# Tuning a minibinder against a DUF2795 protein

The target was a DUF2795 domain-containing protein from unclassified Halobacteriales, possibly a single domain of it. Its binding site was mostly helical, mixing hydrophobic patches with charged, largely acidic side chains.

Target sequence: MRINDTYDAFEQTYSYPVDRETVIETMGDRTVESPHGTNETIAEILTRAETETYETSRDLCDVFAGHLSDQYIGRKFYDDRGDNVGTTPNTRT

Starting minibinder, 93 residues: SNRAVIRAFLRFAEEVERAGGDPELTVRALRRLRRRLLRNASPGEQGLVRRIKEAAKRTLARYFDEEEAKKLNAAVDINFQLVDYMLDKAARQ

Backbone model:
Amino acid sequence: MRINDTYDAFEQTYSYPVDRETVIETMGDRTVESPHGTNETIAEILTRAETETYETSRDLCDVFAGHLSDQYIGRKFYDDRGDNVGTTPNTRT
Amino acid sequence: SNRAVIRAFLRFAEEVERAGGDPELTVRALRRLRRRLLRNASPGEQGLVRRIKEAAKRTLARYFDEEEAKKLNAAVDINFQLVDYMLDKAARQ
Repeated sequence: MRINDTYDAFEQTYSYPVDRETVIETMGDRTVESPHGTNETIAEILTRAETETYETSRDLCDVFAGHLSDQYIGRKFYDDRGDNVGTTPNTRT
Repeated sequence: SNRAVIRAFLRFAEEVERAGGDPELTVRALRRLRRRLLRNASPGEQGLVRRIKEAAKRTLARYFDEEEAKKLNAAVDINFQLVDYMLDKAARQ
């Protein structure tokens, strides 16, 4: 899917509020075209988010866009099973 | 409003300067810019938003080499694509 087609689908497909599980079940396997990056599925993008319920299509689109851009920081947010996220001493130098 | 939109960019420029060439901190600054623009930009301000997008790319070019700037410019495009999408939608109401 192109990115704007994904936003259209989020706007047109769901009644809000909608939970992440519903979006993943219905649309999660769809691949998103990422310029100069790796194409990811909607499920791969949204499972990185902490937000599990979206009050409006804008909220879902905002969370999606935020995590779609994760790949452009040279590495995605490292997941070491959640224990050290945000508190790990291994930061930039 | 124009003032709030300009202020959002000035905050972004400060945050990127403080990031000191760290791409993760820079992408976090870019997400904050997107959210501030989504909250504060109105239909009729699309020209200003477009100028801010180009200014954001010029800001990144000061701190990153060509290869990394290409990746970060893709992140700029993704974040501003949602702003443009929402402004275009709002303009049709």

All structures here were modeled rather than measured, so every effect on binding is a prediction. Target residues are marked as such, and all others belong to the binder.

At the start, binder helix 4 lay across the site from target Tyr72 to target Glu11. Helix 2 ran alongside, packing against target Ile73 and forming salt bridges with target Asp62, Asp70 and Arg75.

## 1. p.Gln46Ala, p.Lys71Arg

The pair p.Gln46Ala and p.Lys71Arg was a predicted gain for binding and became the working design. Position 46, in helix 3, had no lasting target contact either way. In helix 4, Lys71 had grazed target Tyr72, and arginine also brushed target Gly74. Such light contacts did not explain the gain.

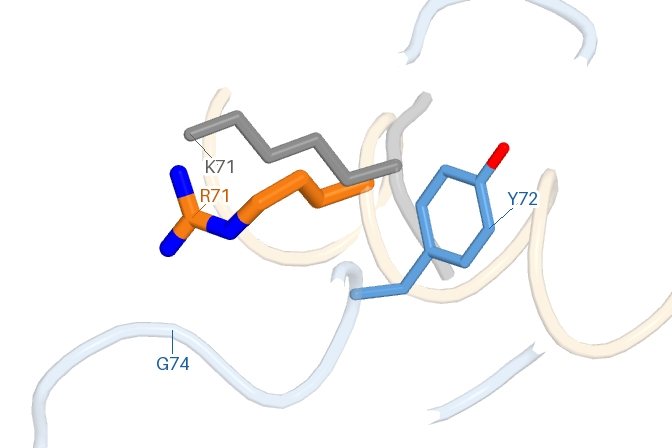
p.Lys71Arg beside target Tyr72 and Gly74, with the old side chain gray, the new one orange and target residues blue. Only one of the repeated predictions is pictured each time, with dashes for its possible hydrogen bonds; the text counts only contacts that most of the models share.

## 2. p.Arg28Gln, p.Arg31Asn

Once p.Arg28Gln and p.Arg31Asn were introduced in helix 2, the binder was predicted to bind more tightly, and both were kept. Position 28 stayed off the interface. Arg31 had hydrogen-bonded to the backbone of target Gly66 and paired with target Asp70, whereas asparagine only skimmed that glycine. Losing these contacts offered no obvious reason for improvement.

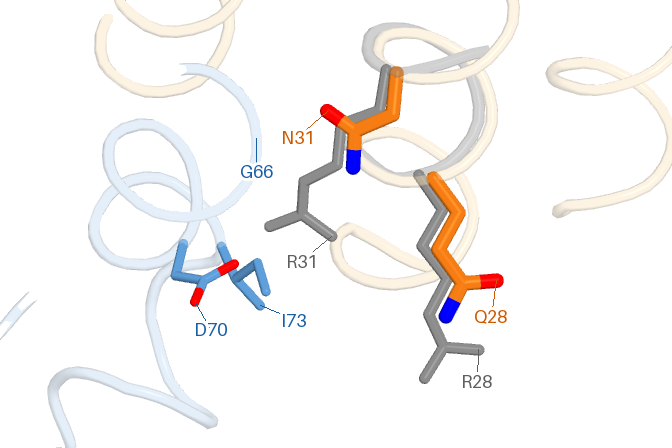
p.Arg31Asn and p.Arg28Gln with target Gly66, Asp70 and Ile73.

## 3. p.Ala74Val, p.Ile78Trp, p.Asn79Val, p.Lys89Thr

Together, p.Ala74Val, p.Ile78Trp, p.Asn79Val and p.Lys89Thr counted as a heavy loser for predicted binding, and the binder could not be placed reliably. Ile78 had nestled among target Pro35, Leu68 and Tyr72, where tryptophan may have been too bulky. Valine also could not reproduce Asn79's hydrogen bond to target Ser69, nor threonine Lys89's salt bridge to target Glu11.

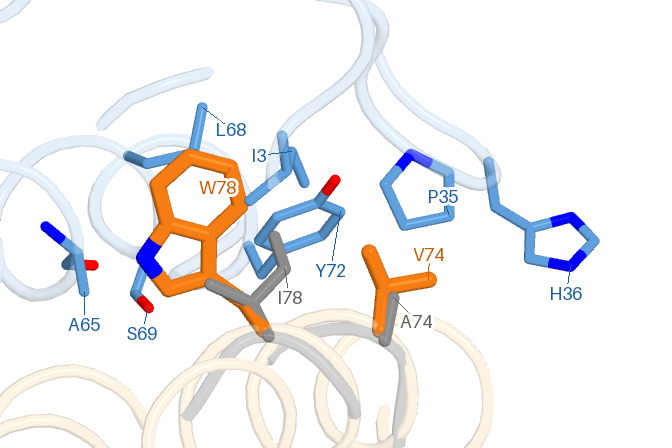
p.Ile78Trp and p.Ala74Val laid onto the earlier pose, near target Pro35, Leu68 and Tyr72.

## 4. p.Pro23Ile, p.Arg71Leu

Computed binding with p.Pro23Ile and p.Arg71Leu worsened. Pro23, in helix 2, had rested on target Ile73, and Arg71 on target Gly74. Both hydrophobic replacements met target Phe77 instead, and the binder shifted. The new contacts apparently did not repay losses elsewhere, including Arg34's hydrogen bond to the backbone of target Asp62.

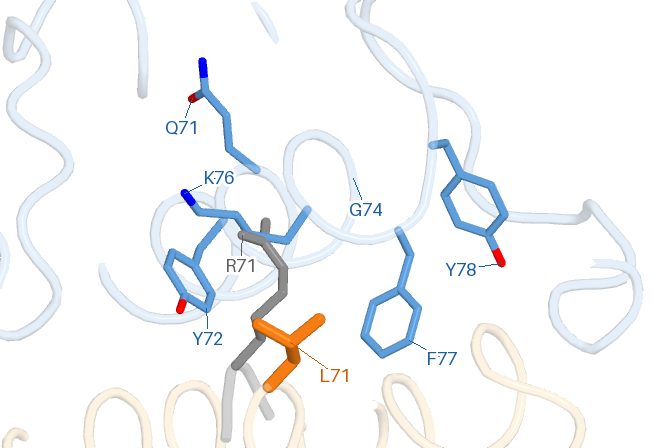
p.Arg71Leu with target Gly74, Lys76 and Phe77.

## 5. p.Glu24Gln, p.Ile78Glu, p.Gln81Arg, p.Leu82Pro

According to the prediction, the variant with p.Glu24Gln, p.Ile78Glu, p.Gln81Arg and p.Leu82Pro bound far worse than the working design, with no trustworthy pose. Gln81 had hydrogen-bonded to target Asn4, and Leu82 had fitted against target Tyr7, Cys61 and Ala65. Proline probably disturbed helix 4, while Glu78 would have put charge on a hydrophobic patch.

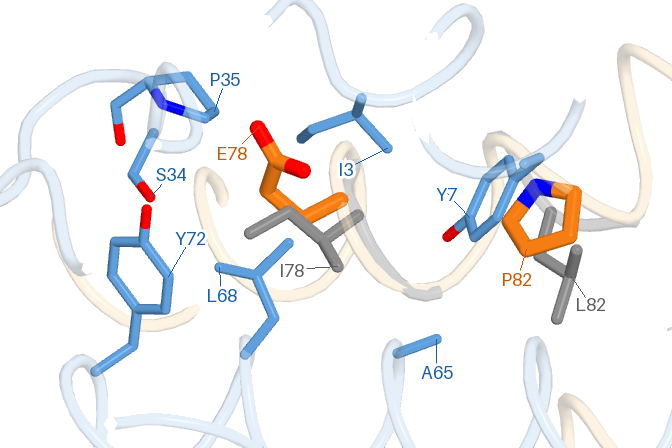
p.Ile78Glu and p.Leu82Pro laid onto the earlier pose, near target Tyr7, Ala65 and Leu68.

## 6. p.Asp65Ala, p.Ala75Val, p.Tyr85Phe, p.Lys89Tyr

The changes p.Asp65Ala, p.Ala75Val, p.Tyr85Phe and p.Lys89Tyr greatly weakened predicted affinity and left the placement uncertain. Loop residue Asp65 had made no steady contact. Phenylalanine lacked the hydroxyl of Tyr85, which had hydrogen-bonded to target Asp8 and Glu11, and Tyr89 lacked lysine's charge. The match to this acidic patch may have suffered.

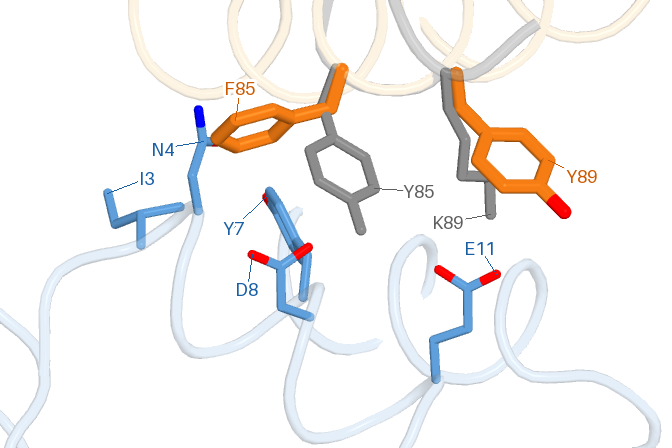
p.Tyr85Phe and p.Lys89Tyr laid onto the earlier pose, near target Tyr7, Asp8 and Glu11.

## 7. p.Glu24Asp, p.Leu72Val, p.Tyr85Leu, p.Lys89Arg

The set p.Glu24Asp, p.Leu72Val, p.Tyr85Leu and p.Lys89Arg was a large predicted loss for binding, yielding no dependable complex. Arginine preserved the charge at position 89, so a plausible cause was removing Tyr85, which had lain against target Asn4, Tyr7 and Asp8. The other changes could also have contributed.

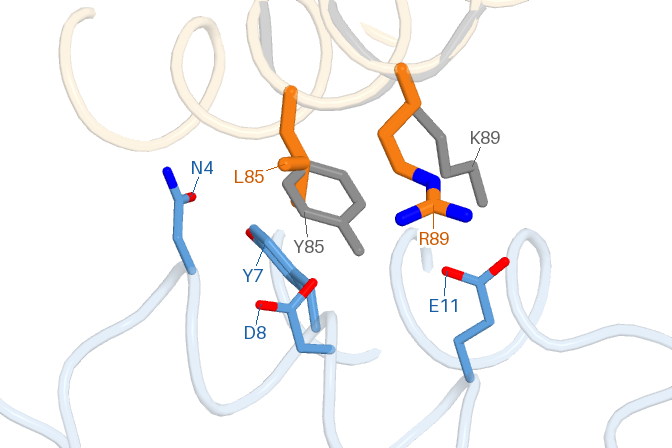
p.Tyr85Leu and p.Lys89Arg laid onto the earlier pose, near target Asn4, Tyr7, Asp8 and Glu11.

## 8. p.Pro23Leu, p.Val27Trp, p.Leu72Val, p.Tyr85Thr

Once it carried p.Pro23Leu, p.Val27Trp, p.Leu72Val and p.Tyr85Thr, the binder was expected to bind far more loosely, and its position was unresolved. Pro23 and Val27 had both leaned on target Ile73, which larger residues might have crowded. Threonine was probably too short to replace Tyr85's hydrogen bonds.

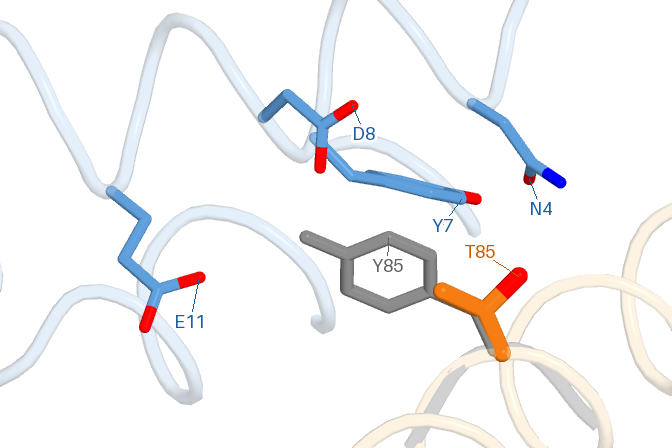
p.Tyr85Thr laid onto the earlier pose, near target Asn4, Tyr7, Asp8 and Glu11.

## 9. p.Ala75Val, p.Ile78Met

The combination of p.Ala75Val and p.Ile78Met rated as a big loser for modeled binding. Position 75 moved from target Tyr72 to target Ile73. Met78 retained target Leu68 and Tyr72 but exchanged target Pro35 for Ile3. Arg34 and Tyr85 also lost contacts, suggesting that even modest hydrophobic swaps here disturbed the wider fit.

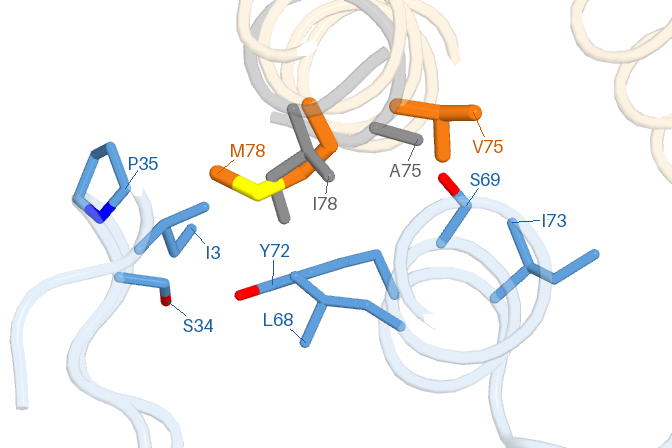
p.Ile78Met and p.Ala75Val with target Ile3, Leu68, Tyr72 and Ile73.

## 10. p.Glu24Thr, p.Leu38Phe, p.Leu82Ala, p.Met86Ser

Predicted binding with p.Glu24Thr, p.Leu38Phe, p.Leu82Ala and p.Met86Ser worsened sharply. Phe38 added packing against target Arg58 and Asp62, but Ala82 reached only target Tyr7. Met86 had covered target Arg58 and Cys61, while serine scarcely met the arginine. Shrinking both helix 4 residues likely left this patch underfilled.

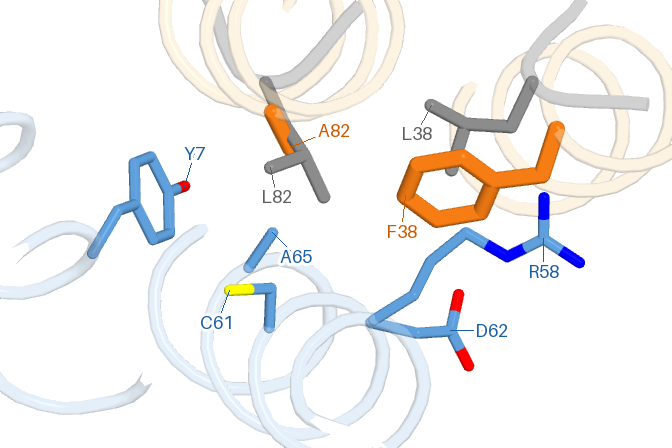
p.Leu82Ala and p.Leu38Phe with target Tyr7, Arg58, Cys61 and Asp62.

## 11. p.Val27Leu, p.Glu68Asp

According to the prediction, the variant with p.Val27Leu and p.Glu68Asp bound about as well as the working design, which stayed unchanged. The longer Leu27 reached target Ser69 as well as Ile73, and position 68 remained out of contact. Arg35 stopped packing against target Asp62, perhaps offsetting any benefit.

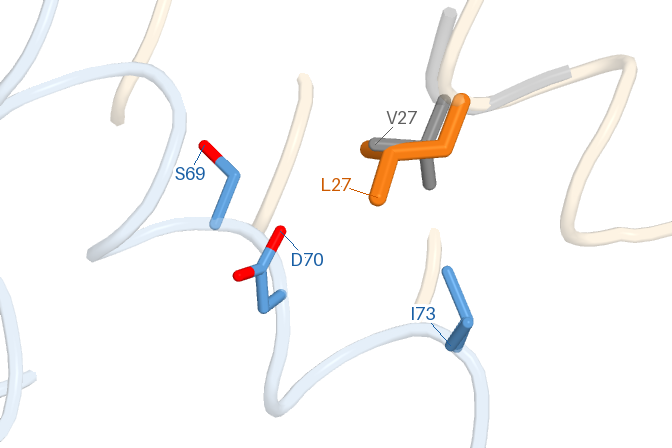
p.Val27Leu with target Ser69, Asp70 and Ile73.

## 12. p.Asn31Leu, p.Leu82Gly

The changes p.Asn31Leu and p.Leu82Gly severely weakened computed affinity, and no convincing pose emerged. Asn31 had made only glancing contact, so glycine was the likelier cause: it removed Leu82's hydrophobic side chain and generally destabilizes helices.

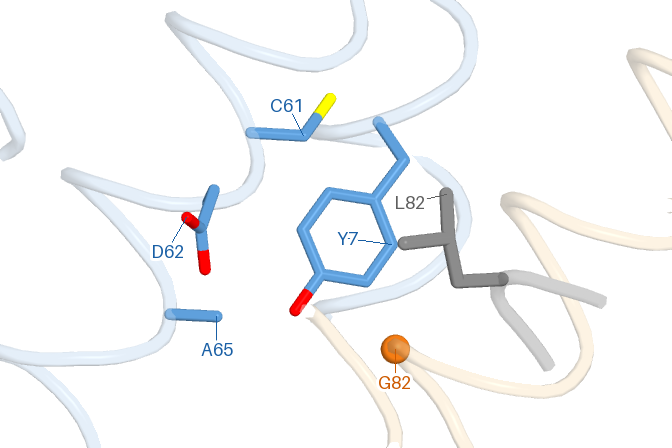
p.Leu82Gly with target Tyr7, Cys61, Asp62 and Ala65.

## 13. p.Leu38Tyr, p.Ala74Asn, p.Asn79Tyr, p.Met86Val

Combining p.Leu38Tyr, p.Ala74Asn, p.Asn79Tyr and p.Met86Val was a major loss for predicted binding. Tyr38 and Asn74 made new hydrogen bonds to target Arg58 and His36, respectively. However, Tyr79 gave up the bond to target Ser69, Val86 no longer reached target Cys61, and Pro23 and Glu24 left target Ile73. The added polar contacts seemingly could not compensate.

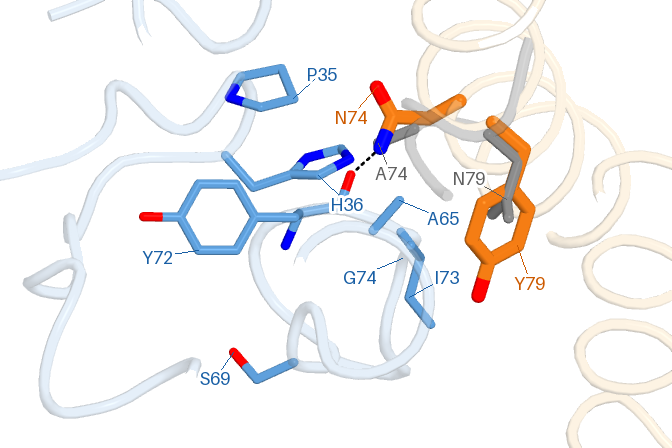
p.Ala74Asn and p.Asn79Tyr with target Pro35, His36, Ala65 and Ser69.

## 14. p.Glu24Val, p.Leu82Phe

With p.Glu24Val and p.Leu82Phe in place, the binder was predicted to bind much more loosely. Val24 only grazed target Ile73 and Phe77. Phe82 kept leucine's partners and added target Asp62, but Tyr85 lost packing against target Asp8, and Met86 against target Cys61. The larger ring may have pushed its neighbors away.

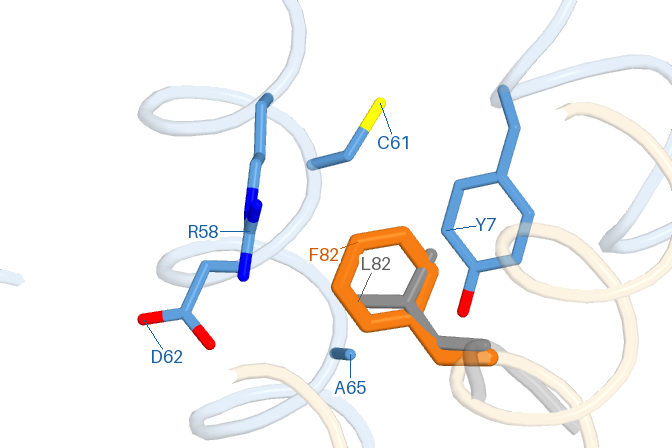
p.Leu82Phe with target Tyr7, Cys61, Asp62 and Ala65.

## 15. p.Glu24Arg, p.Val27Leu, p.Arg50Glu, p.Ala74Tyr

Together, p.Glu24Arg, p.Val27Leu, p.Arg50Glu and p.Ala74Tyr were a winner for predicted binding, and all entered the working design. Tyr74 kept alanine's contact with target Tyr72 and added target His36, although Ile78 lost target Pro35. Leu27 spread from target Ile73 onto target Ser69 and Asp70. Arg24 lightly touched target Ile73 and Tyr78, and position 50, in helix 3, stayed clear. Broader packing may have helped, but no change was isolated, and Leu27 had brought no net gain in variant 11.

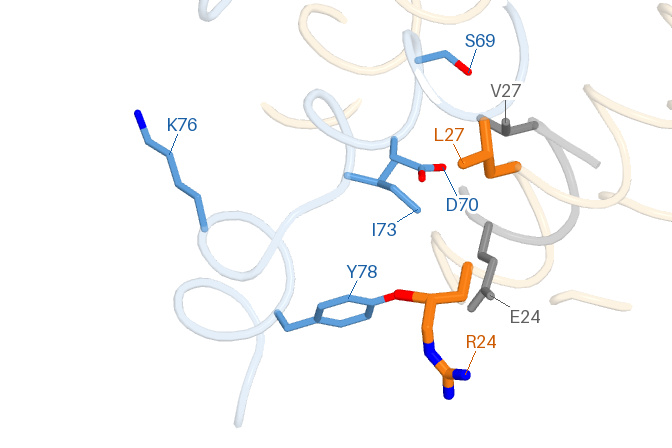
p.Glu24Arg and p.Val27Leu with target Ser69, Asp70, Ile73 and Tyr78.

## 16. p.Pro23Val, p.Arg35Tyr

Modeled binding with p.Pro23Val and p.Arg35Tyr worsened greatly. Val23 held target Ile73 and gained target Phe77. In helix 2, Arg35's salt bridge with target Asp62 gave way to a faint tyrosine contact, and the binder shifted, possibly for want of that charge pair.

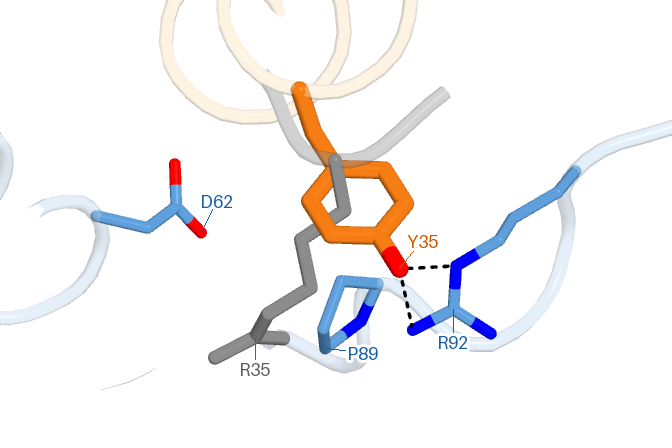
p.Arg35Tyr with target Asp62, Pro89 and Arg92.

## 17. p.Arg35Phe, p.Asn79Met

According to the prediction, the variant with p.Arg35Phe and p.Asn79Met bound far worse than the working design. Phe35 lost target Asp62 entirely, and Met79 merely brushed target Ser69, asparagine's hydrogen-bond partner. The pose moved again, suggesting that these polar links had helped orient the binder.

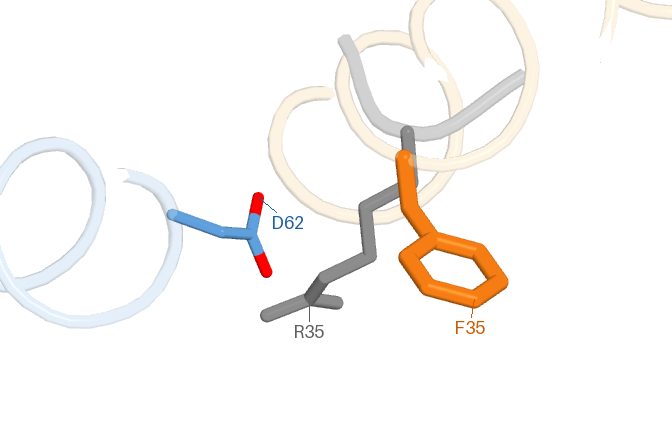
p.Arg35Phe with target Asp62.

## The final design

Variant 15 was the best overall, with predicted binding far better than at the start. It carried p.Glu24Arg, p.Val27Leu, p.Arg28Gln, p.Arg31Asn, p.Gln46Ala, p.Arg50Glu, p.Lys71Arg and p.Ala74Tyr.

Final sequence: SNRAVIRAFLRFAEEVERAGGDPRLTLQALNRLRRRLLRNASPGEAGLVERIKEAAKRTLARYFDEEEAKRLNYAVDINFQLVDYMLDKAARQ

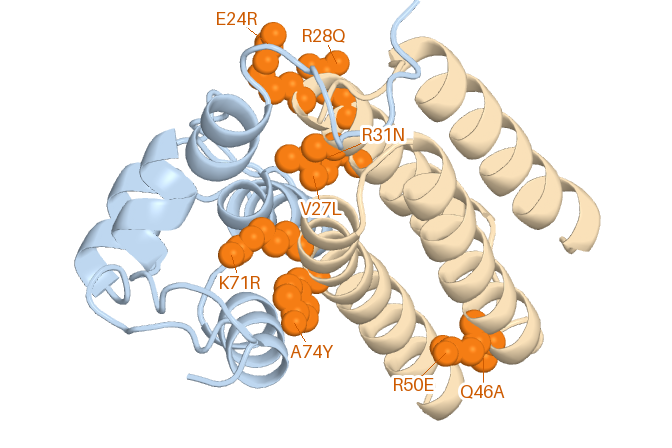
The final complex, with the target pale blue, the binder pale orange and side chains that differ from the start as orange spheres.

## What this target wants

Every variant combined changes, so preferences at single positions are inferences. The predictions favored a hydrophobic center on helix 4: Ile78 against target Leu68 and Tyr72, Leu82 and Met86 around target Cys61, and a small Ala75. Larger side chains fitted at the edge, as Leu27 and Tyr74.

Around that center, they favored matched polar partners: Arg34 and Arg35 for target Asp62, Asn79 for target Ser69, Gln81 for target Asn4, Tyr85 for target Asp8 and Lys89 for target Glu11. Arg31's salt bridge appeared dispensable.

The predictions argued against shrinking or enlarging Leu82, shortening Met86, replacing Pro23, Ile78, Tyr85 or Lys89, and trading Arg35 or Asn79 for aromatic or hydrophobic residues.